The target is a DRBM domain-containing protein from Fistulina hepatica ATCC 64428.

Target sequence: MNNQHIDGSVRLNNYLQAKNRLNALNYEQYMEGPRNAPTWTVRVKIDGVVLGSASGRQIHIARDLAANQALETLIQAWGY

Starting nanobody, numbered sequentially along the chain: EVQLVESGGGLVQAGGSLRLSCVASGIDVRKDIMAWYRQPPGNERDWVATIFRKLTNYADSVKGRFTVSRDNAKNTLYLQMNSLEPEDTATYYCWDLDDRIWGQGTLVTVSS

In silico complex, binder last:
């Protein structure tokens, strides 16, 4: 389980490509908090629906976590 | 044919509550990733909430005030909206991600 967040965005891309839905994928990201300690939030959208969201000090970690969350939901809905 | 029909909108005073419905046909709301969006006057559609099985997610602006749910026997989604604010004024849409289908929308107007 711990390794899934490291490559989450790659795994999501591959899954969506296999389903011919890669063009539906969008990332929304923004920064909040103090300038010297910002928090990044990344949301994963599929056709505009937010399916994953994560926050953290490092944007790439937040992105991979959000992507893994979205991927888990999509696998449950659409299968492997 | 897949069809989504929203209802329950209307005029309500700030601080009030409304419950929106989205009746689905041609799909099974248990199986699809479903969402609520809203479009404030003159603005783009904004995501509000998602429901899939036991998973629910909410936009920060509505978290704690809105609850999405469904009645599987009626093939219907609900959006319970509490503590309404004038900024919640919008046309509310039901969305089926699996089929990429919108409903026609229901207007909610929140007055001071």
């Amino acid at each position: 389980m711990n390794n899934q967040h490291i490559d989450g965005s790659v795994r999501l891309n591959n899954y969506l490509q296999a389903k011919n839905r890669l063009n539906a994928l969008n990332y929304e990201q923004y920064m909040e908090g103090p300038r010297n300690a910002p928090t990044w939030t990344v949301r994963v959208k599929i056709d505009g629906v937010v399916l994953g969201s994560a926050s953290g000090r490092q944007i790439h970690i937040a992105r991979d976590l959000a992507a893994n969350q979205a991927l888990e939901t999509l696998i449950q809905a659409w299968g492997y | 044919e897949v069809q989504l029909v929203e209802s329950g909108g209307g005029l309500v005073q700030a601080g009030g509550s409304l419950r929106l419905s989205c009746v689905a046909s041609g799909i099974d709301v248990r199986k699809d990733i479903m969402a609520w969006y809203r479009q404030p006057p003159g603005n783009e559609r904004d995501w509000v909430a998602t429901i899939f099985r036991k998973l629910t997610n909410y936009a920060d602006s509505v978290k704690g005030r809105f609850t999405v749910s469904r009645d599987n026997a009626k093939n219907t989604l609900y959006l319970q909206m509490n503590s309404l604010e004038p900024e919640d004024t919008a046309t509310y849409y039901c969305w089926d991600l699996d089929d990429r289908i919108w409903g026609q929308g229901t207007l909610v107007t929140v007055s001071s």

All structures and effects on binding described here are computed, and none has been tested by experiment.

## D98N

What does the nanobody mutation D98N do in CDR3? Predicted binding is about unchanged, so the starting design remains the baseline. Asparagine keeps aspartate's hydrogen bond to target W78, suggesting that the charge is dispensable. Added contacts with target W78 and R21 come alongside losses elsewhere.

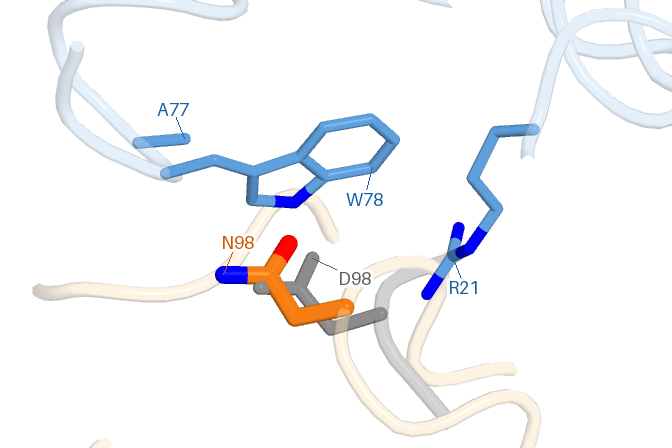
D98N beside target R21, A77 and W78, with the old side chain gray, the new one orange and target residues blue. These views use one predicted model apiece and draw its polar contacts as dashes; the text counts only contacts that most of the models share.

## I33F

How does the bulkier I33F fare in CDR1? Predicted binding is much weaker. Isoleucine rests against target L51 and A77, whereas the variant cannot be placed reliably. The ring may be too large for this space.

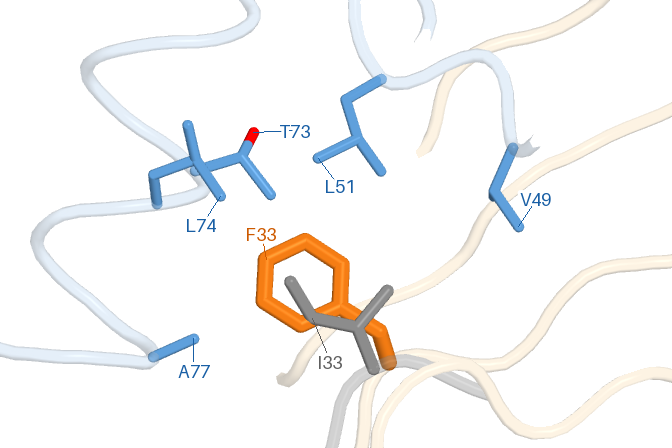
I33F among target V49, L51, T73, L74 and A77.

## F52L

What follows from F52L in CDR2? The variant comes out behind in the prediction. Phenylalanine lies against T73, Q76 and A77 on a target helix, and with leucine the binding arrangement becomes uncertain. A smaller, branched side chain probably covers that surface less well.

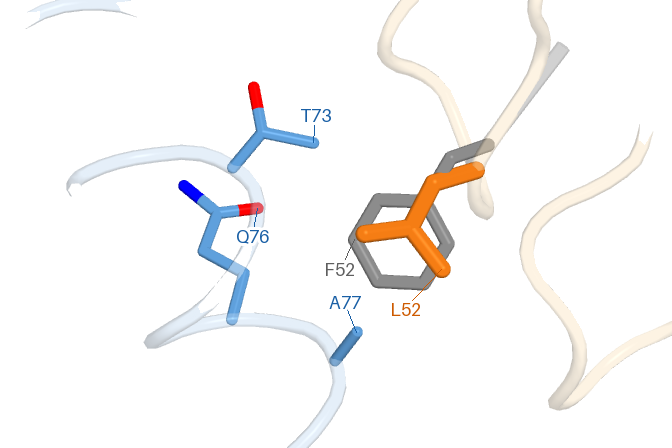
F52L facing target T73, Q76 and A77.

## N57F

What happens when N57F puts a ring into CDR2? Predicted binding is improved, and this becomes the baseline. Asparagine only grazes target L51, while phenylalanine spreads across the target strand from V50 to S53 and reaches Q69. Burying this underused surface likely explains the gain.

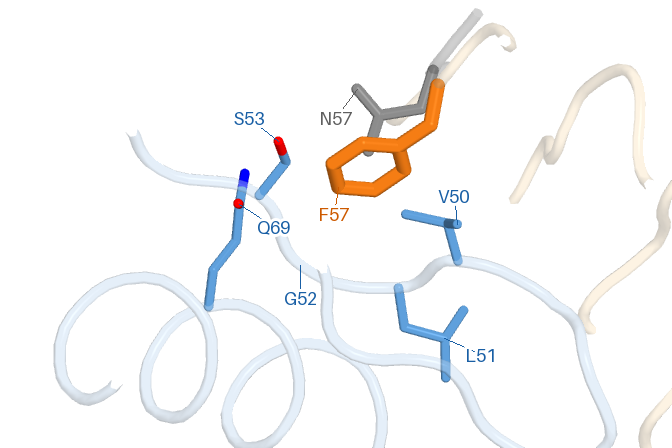
N57F with target V50, L51, G52, S53 and Q69.

## F52N, L97W and R100Y

How does F52N combine with L97W and R100Y in CDR3? The variant is far inferior by the score and has no reliable placement. It replaces the F52 ring on the target helix, a leucine against target I46, D47 and W78, and an arginine paired with target D47. Their separate effects are unknown.

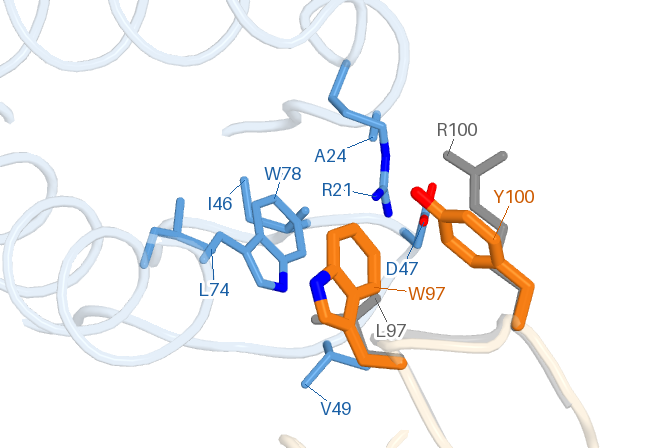
L97W and R100Y overlaid on the earlier pose, near target R21, I46, D47 and W78.

## A35S

What does a hydroxyl from A35S do in CDR1? Predicted binding is reduced. Both side chains touch target V49, but hydrogen bonds from binder T50 to target V50 and binder Y58 to target R43 disappear. A polar group may sit poorly against the greasy valine.

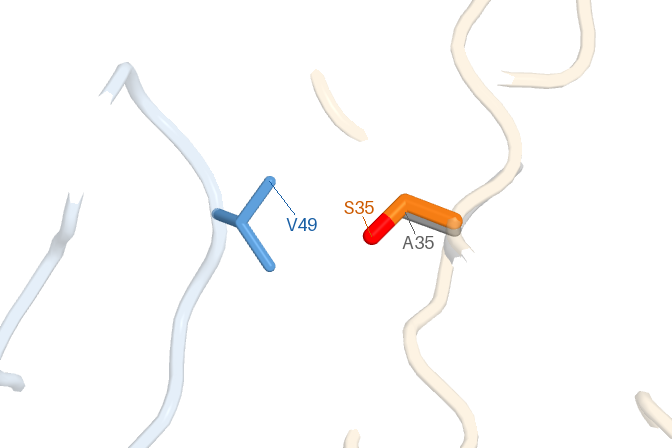
A35S next to target V49.

## L97E

How does adding a charge with L97E play out? Predicted binding is stronger, and the mutation joins N57F in the baseline. Glutamate keeps leucine's contacts with target I46 and D47, gives up W78, and forms a salt bridge and a backbone hydrogen bond with target R21. That pairing seems to outweigh the repulsion from nearby D47.

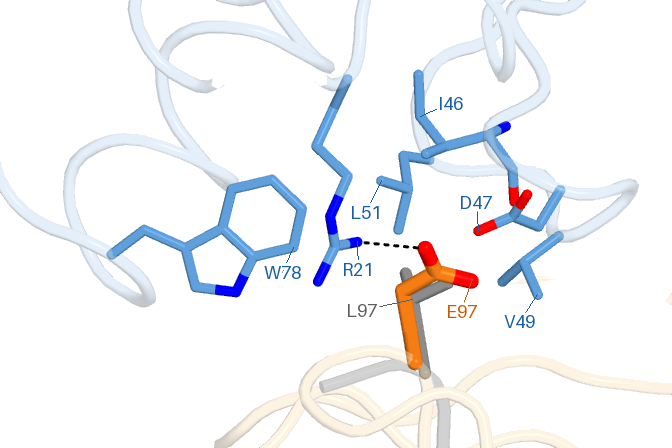
L97E among target R21, I46, D47 and W78.

## D98I

What if D98I makes the next position hydrophobic? The variant is inferior by the score. Isoleucine still touches target W78 and keeps the backbone hydrogen bond to target R21, but its side chain cannot hydrogen bond to W78 as aspartate does. That loss is a plausible cause.

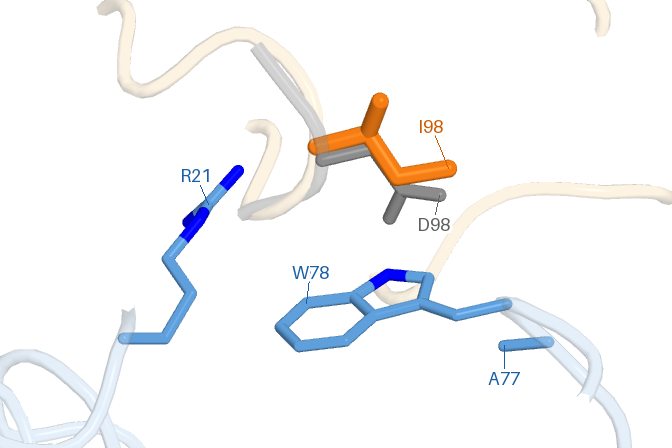
D98I beside target R21, A77 and W78.

## D98N beside E97

Does D98N behave differently on the current baseline? Predicted binding is again essentially level, so D98 stays. Asparagine sheds some of aspartate's contacts but preserves the hydrogen bond to target W78, which fits the idea that this bond matters more than the charge.

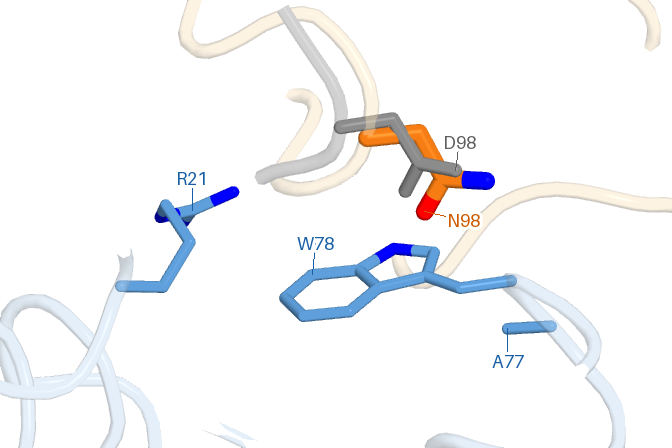
D98N with target R21, A77 and W78.

## F52H, A59Y and R100F

What comes of F52H and A59Y in CDR2 together with R100F? Predicted binding is sharply reduced, and the modeled complex is unreliable. Binder A59 only brushes target R43, but F52 covers the target helix and R100 pairs with target D47. Replacing either could be costly, though no single mutation can be blamed.

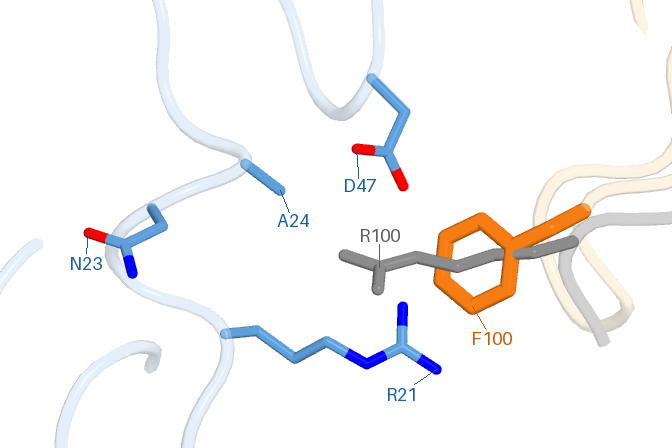
R100F near target R21, N23, A24 and D47.

## F52L with F57 and E97

How does F52L fare now that F57 and E97 are present? It comes out far behind in the prediction, again without a dependable placement. The gains elsewhere apparently cannot substitute for the ring against target T73, Q76 and A77.

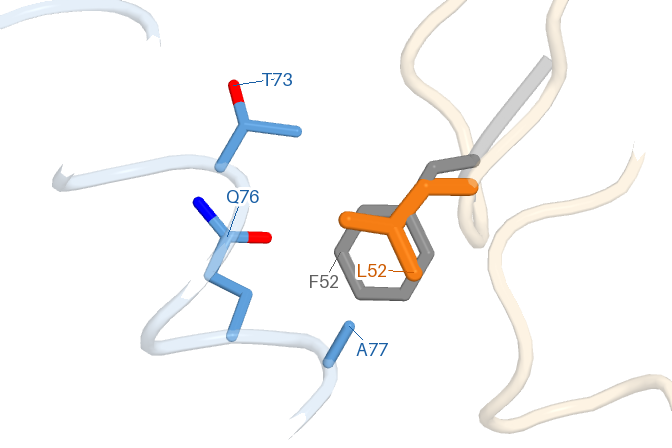
F52L alongside target T73, Q76 and A77.

## R30D, D32N and D98N

What happens when the CDR1 mutations R30D and D32N accompany D98N? The variant is superior by the score, and all three enter the baseline. Positions 30 and 32 have no lasting contact with the target before or after, and N98 keeps aspartate's contacts with target R21 and W78.

Elsewhere, binder I33 gains target T73, and binder D60 no longer sits near the like-charged target E32, though some hydrogen bonds are lost. Since D98N alone is neutral, the CDR1 changes probably contribute, but the contacts do not clearly show how.

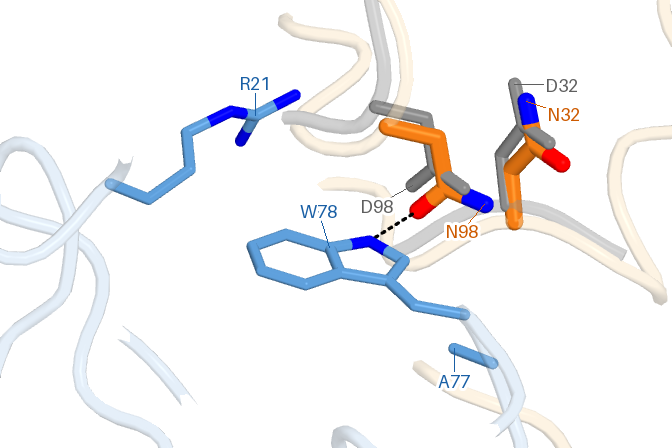
D98N and D32N, shown with target R21, A77 and W78.

## K31T, I33P and R100I

How do K31T and I33P in CDR1 work with R100I? Predicted binding is far weaker, with no trustworthy arrangement of the complex. Binder K31 hardly meets target A77, but I33 contacts target L51, T73 and A77, and R100 pairs with target D47. Proline may distort the loop and isoleucine cannot form a salt bridge, but these effects cannot be separated.

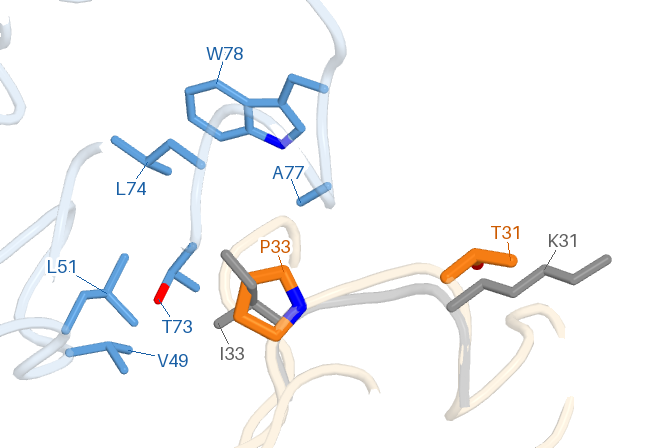
I33P and K31T near target L51, T73, A77 and W78.

## E97D

What does shortening the acid with E97D do? Predicted binding is greatly reduced. Aspartate loses the salt bridge to target R21 and the contact with target I46, yet stays close to the negative target D47. Glutamate's extra carbon appears to provide the reach that makes a charge here worthwhile.

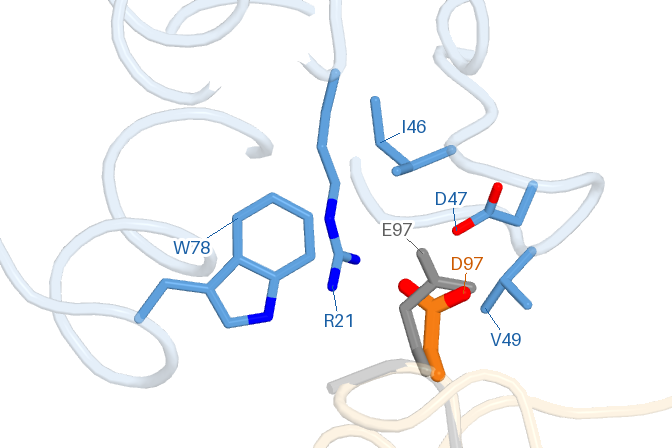
E97D among target R21, I46, D47, V49 and W78.

## F52K

What about a positive charge from F52K? The variant is far inferior by the score, and its position on the target is uncertain. A flexible, charged lysine is probably a poor replacement for a flat ring against target T73, Q76 and A77.

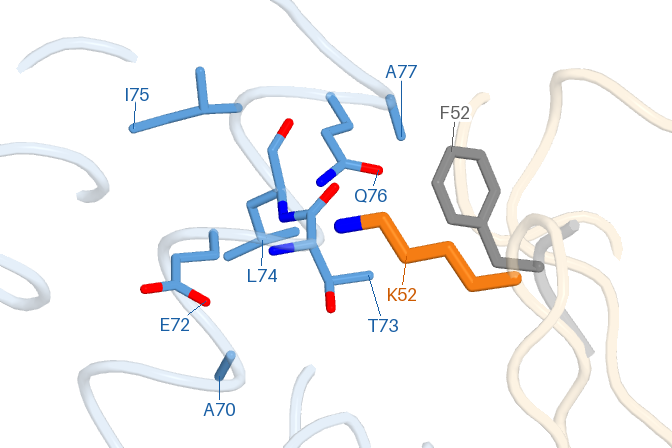
F52K overlaid on the earlier pose, by target E72, T73, Q76 and A77.

## R100H

How does R100H compare with the baseline? Predicted binding is weaker. Histidine hydrogen bonds to target R21 and D47 but lacks arginine's salt bridge to D47, and binder E97 and N98 lose contacts too. The bridge seems worth arginine's closeness to the positive target R21.

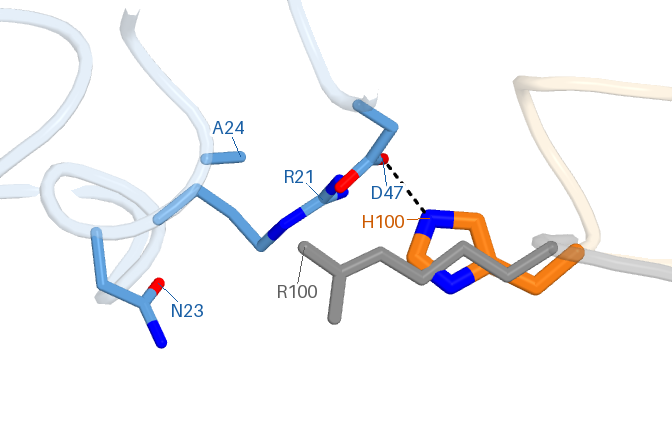
R100H beside target R21, N23, A24 and D47.

## R100Q

What does the neutral amide of R100Q do there? It comes out behind in the prediction. A hydrogen bond to target D47 replaces the salt bridge. As with histidine, binder E97 loses target I46 and binder N98 loses its backbone bond to target R21, so arginine may also help position the loop.

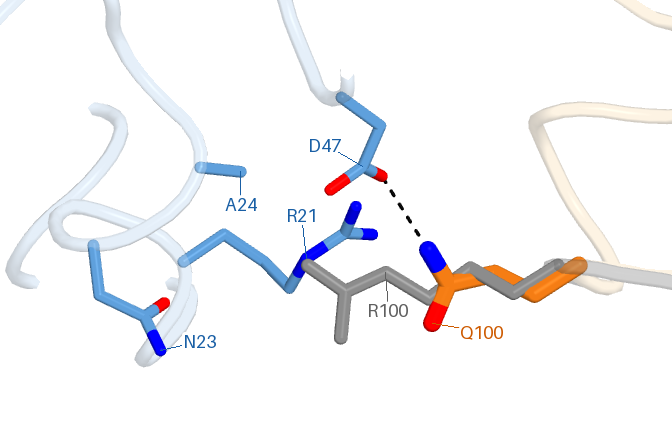
R100Q with target R21, N23, A24 and D47.

## K54D, F57L and E97L

What results from K54D and F57L in CDR2 plus E97L? Predicted binding is much weaker. Position 54 makes no stable contact either way. Binder L57 keeps target V50 and L51 but misses G52, S53 and Q69, while binder L97 gains hydrophobic contacts and loses the salt bridge to target R21. Removing both earlier gains probably explains the drop, in unknown shares.

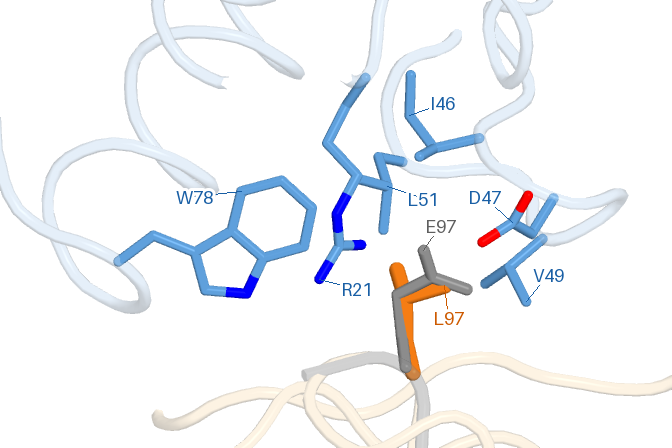
E97L among target R21, I46, D47, V49, L51 and W78.

## F57D

How does trading a ring for an acid with F57D turn out? The variant falls far behind in the prediction and cannot be positioned with confidence. Phenylalanine covers target V50 through S53 and Q69, a partly hydrophobic patch that probably suits a short, charged side chain poorly.

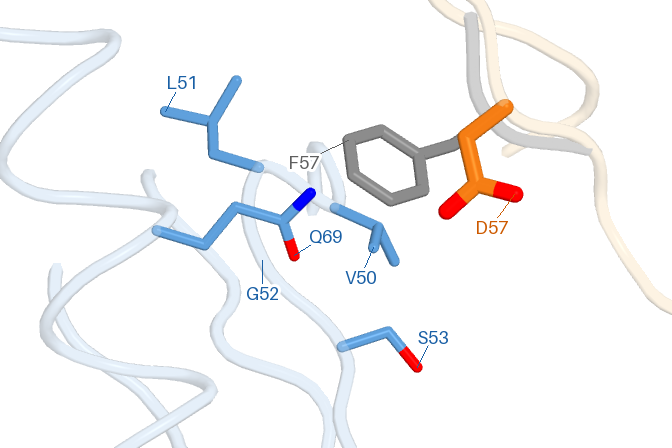
F57D overlaid on the earlier pose, with target V50, L51, G52, S53 and Q69.

## What the predictions favor

The best design carries R30D, D32N, N57F, L97E and D98N. Its predicted binding is much stronger than the starting nanobody's, with moderate confidence in the modeled interface.

Its sequence: EVQLVESGGGLVQAGGSLRLSCVASGIDVDKNIMAWYRQPPGNERDWVATIFRKLTFYADSVKGRFTVSRDNAKNTLYLQMNSLEPEDTATYYCWDENDRIWGQGTLVTVSS

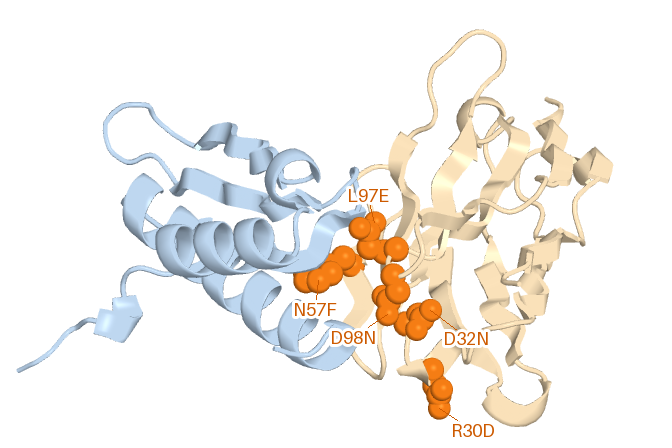
The final complex, with the target pale blue, the binder pale orange and the side chains changed from the start as orange spheres.

The predictions favor phenylalanine at binder positions 52 and 57, one on the target helix at T73, Q76 and A77 and the other across the target strand from V50 to S53. They prefer isoleucine to a bulky ring at 33, and alanine to serine at 35. Binder Y37, W47 and T50 also contact the target around V49 and V50, and binder D60 pairs with target R43, though no variant tests these.

In CDR3, the favored side chains are polar: a glutamate at 97 long enough to reach target R21, asparagine or aspartate at 98 to hydrogen bond with target W78, and arginine at 100 to pair with target D47. The predictions argue against smaller or charged replacements for the two rings, a shorter acid at 97, a hydrophobic residue at 98, and giving up the positive charge at 100.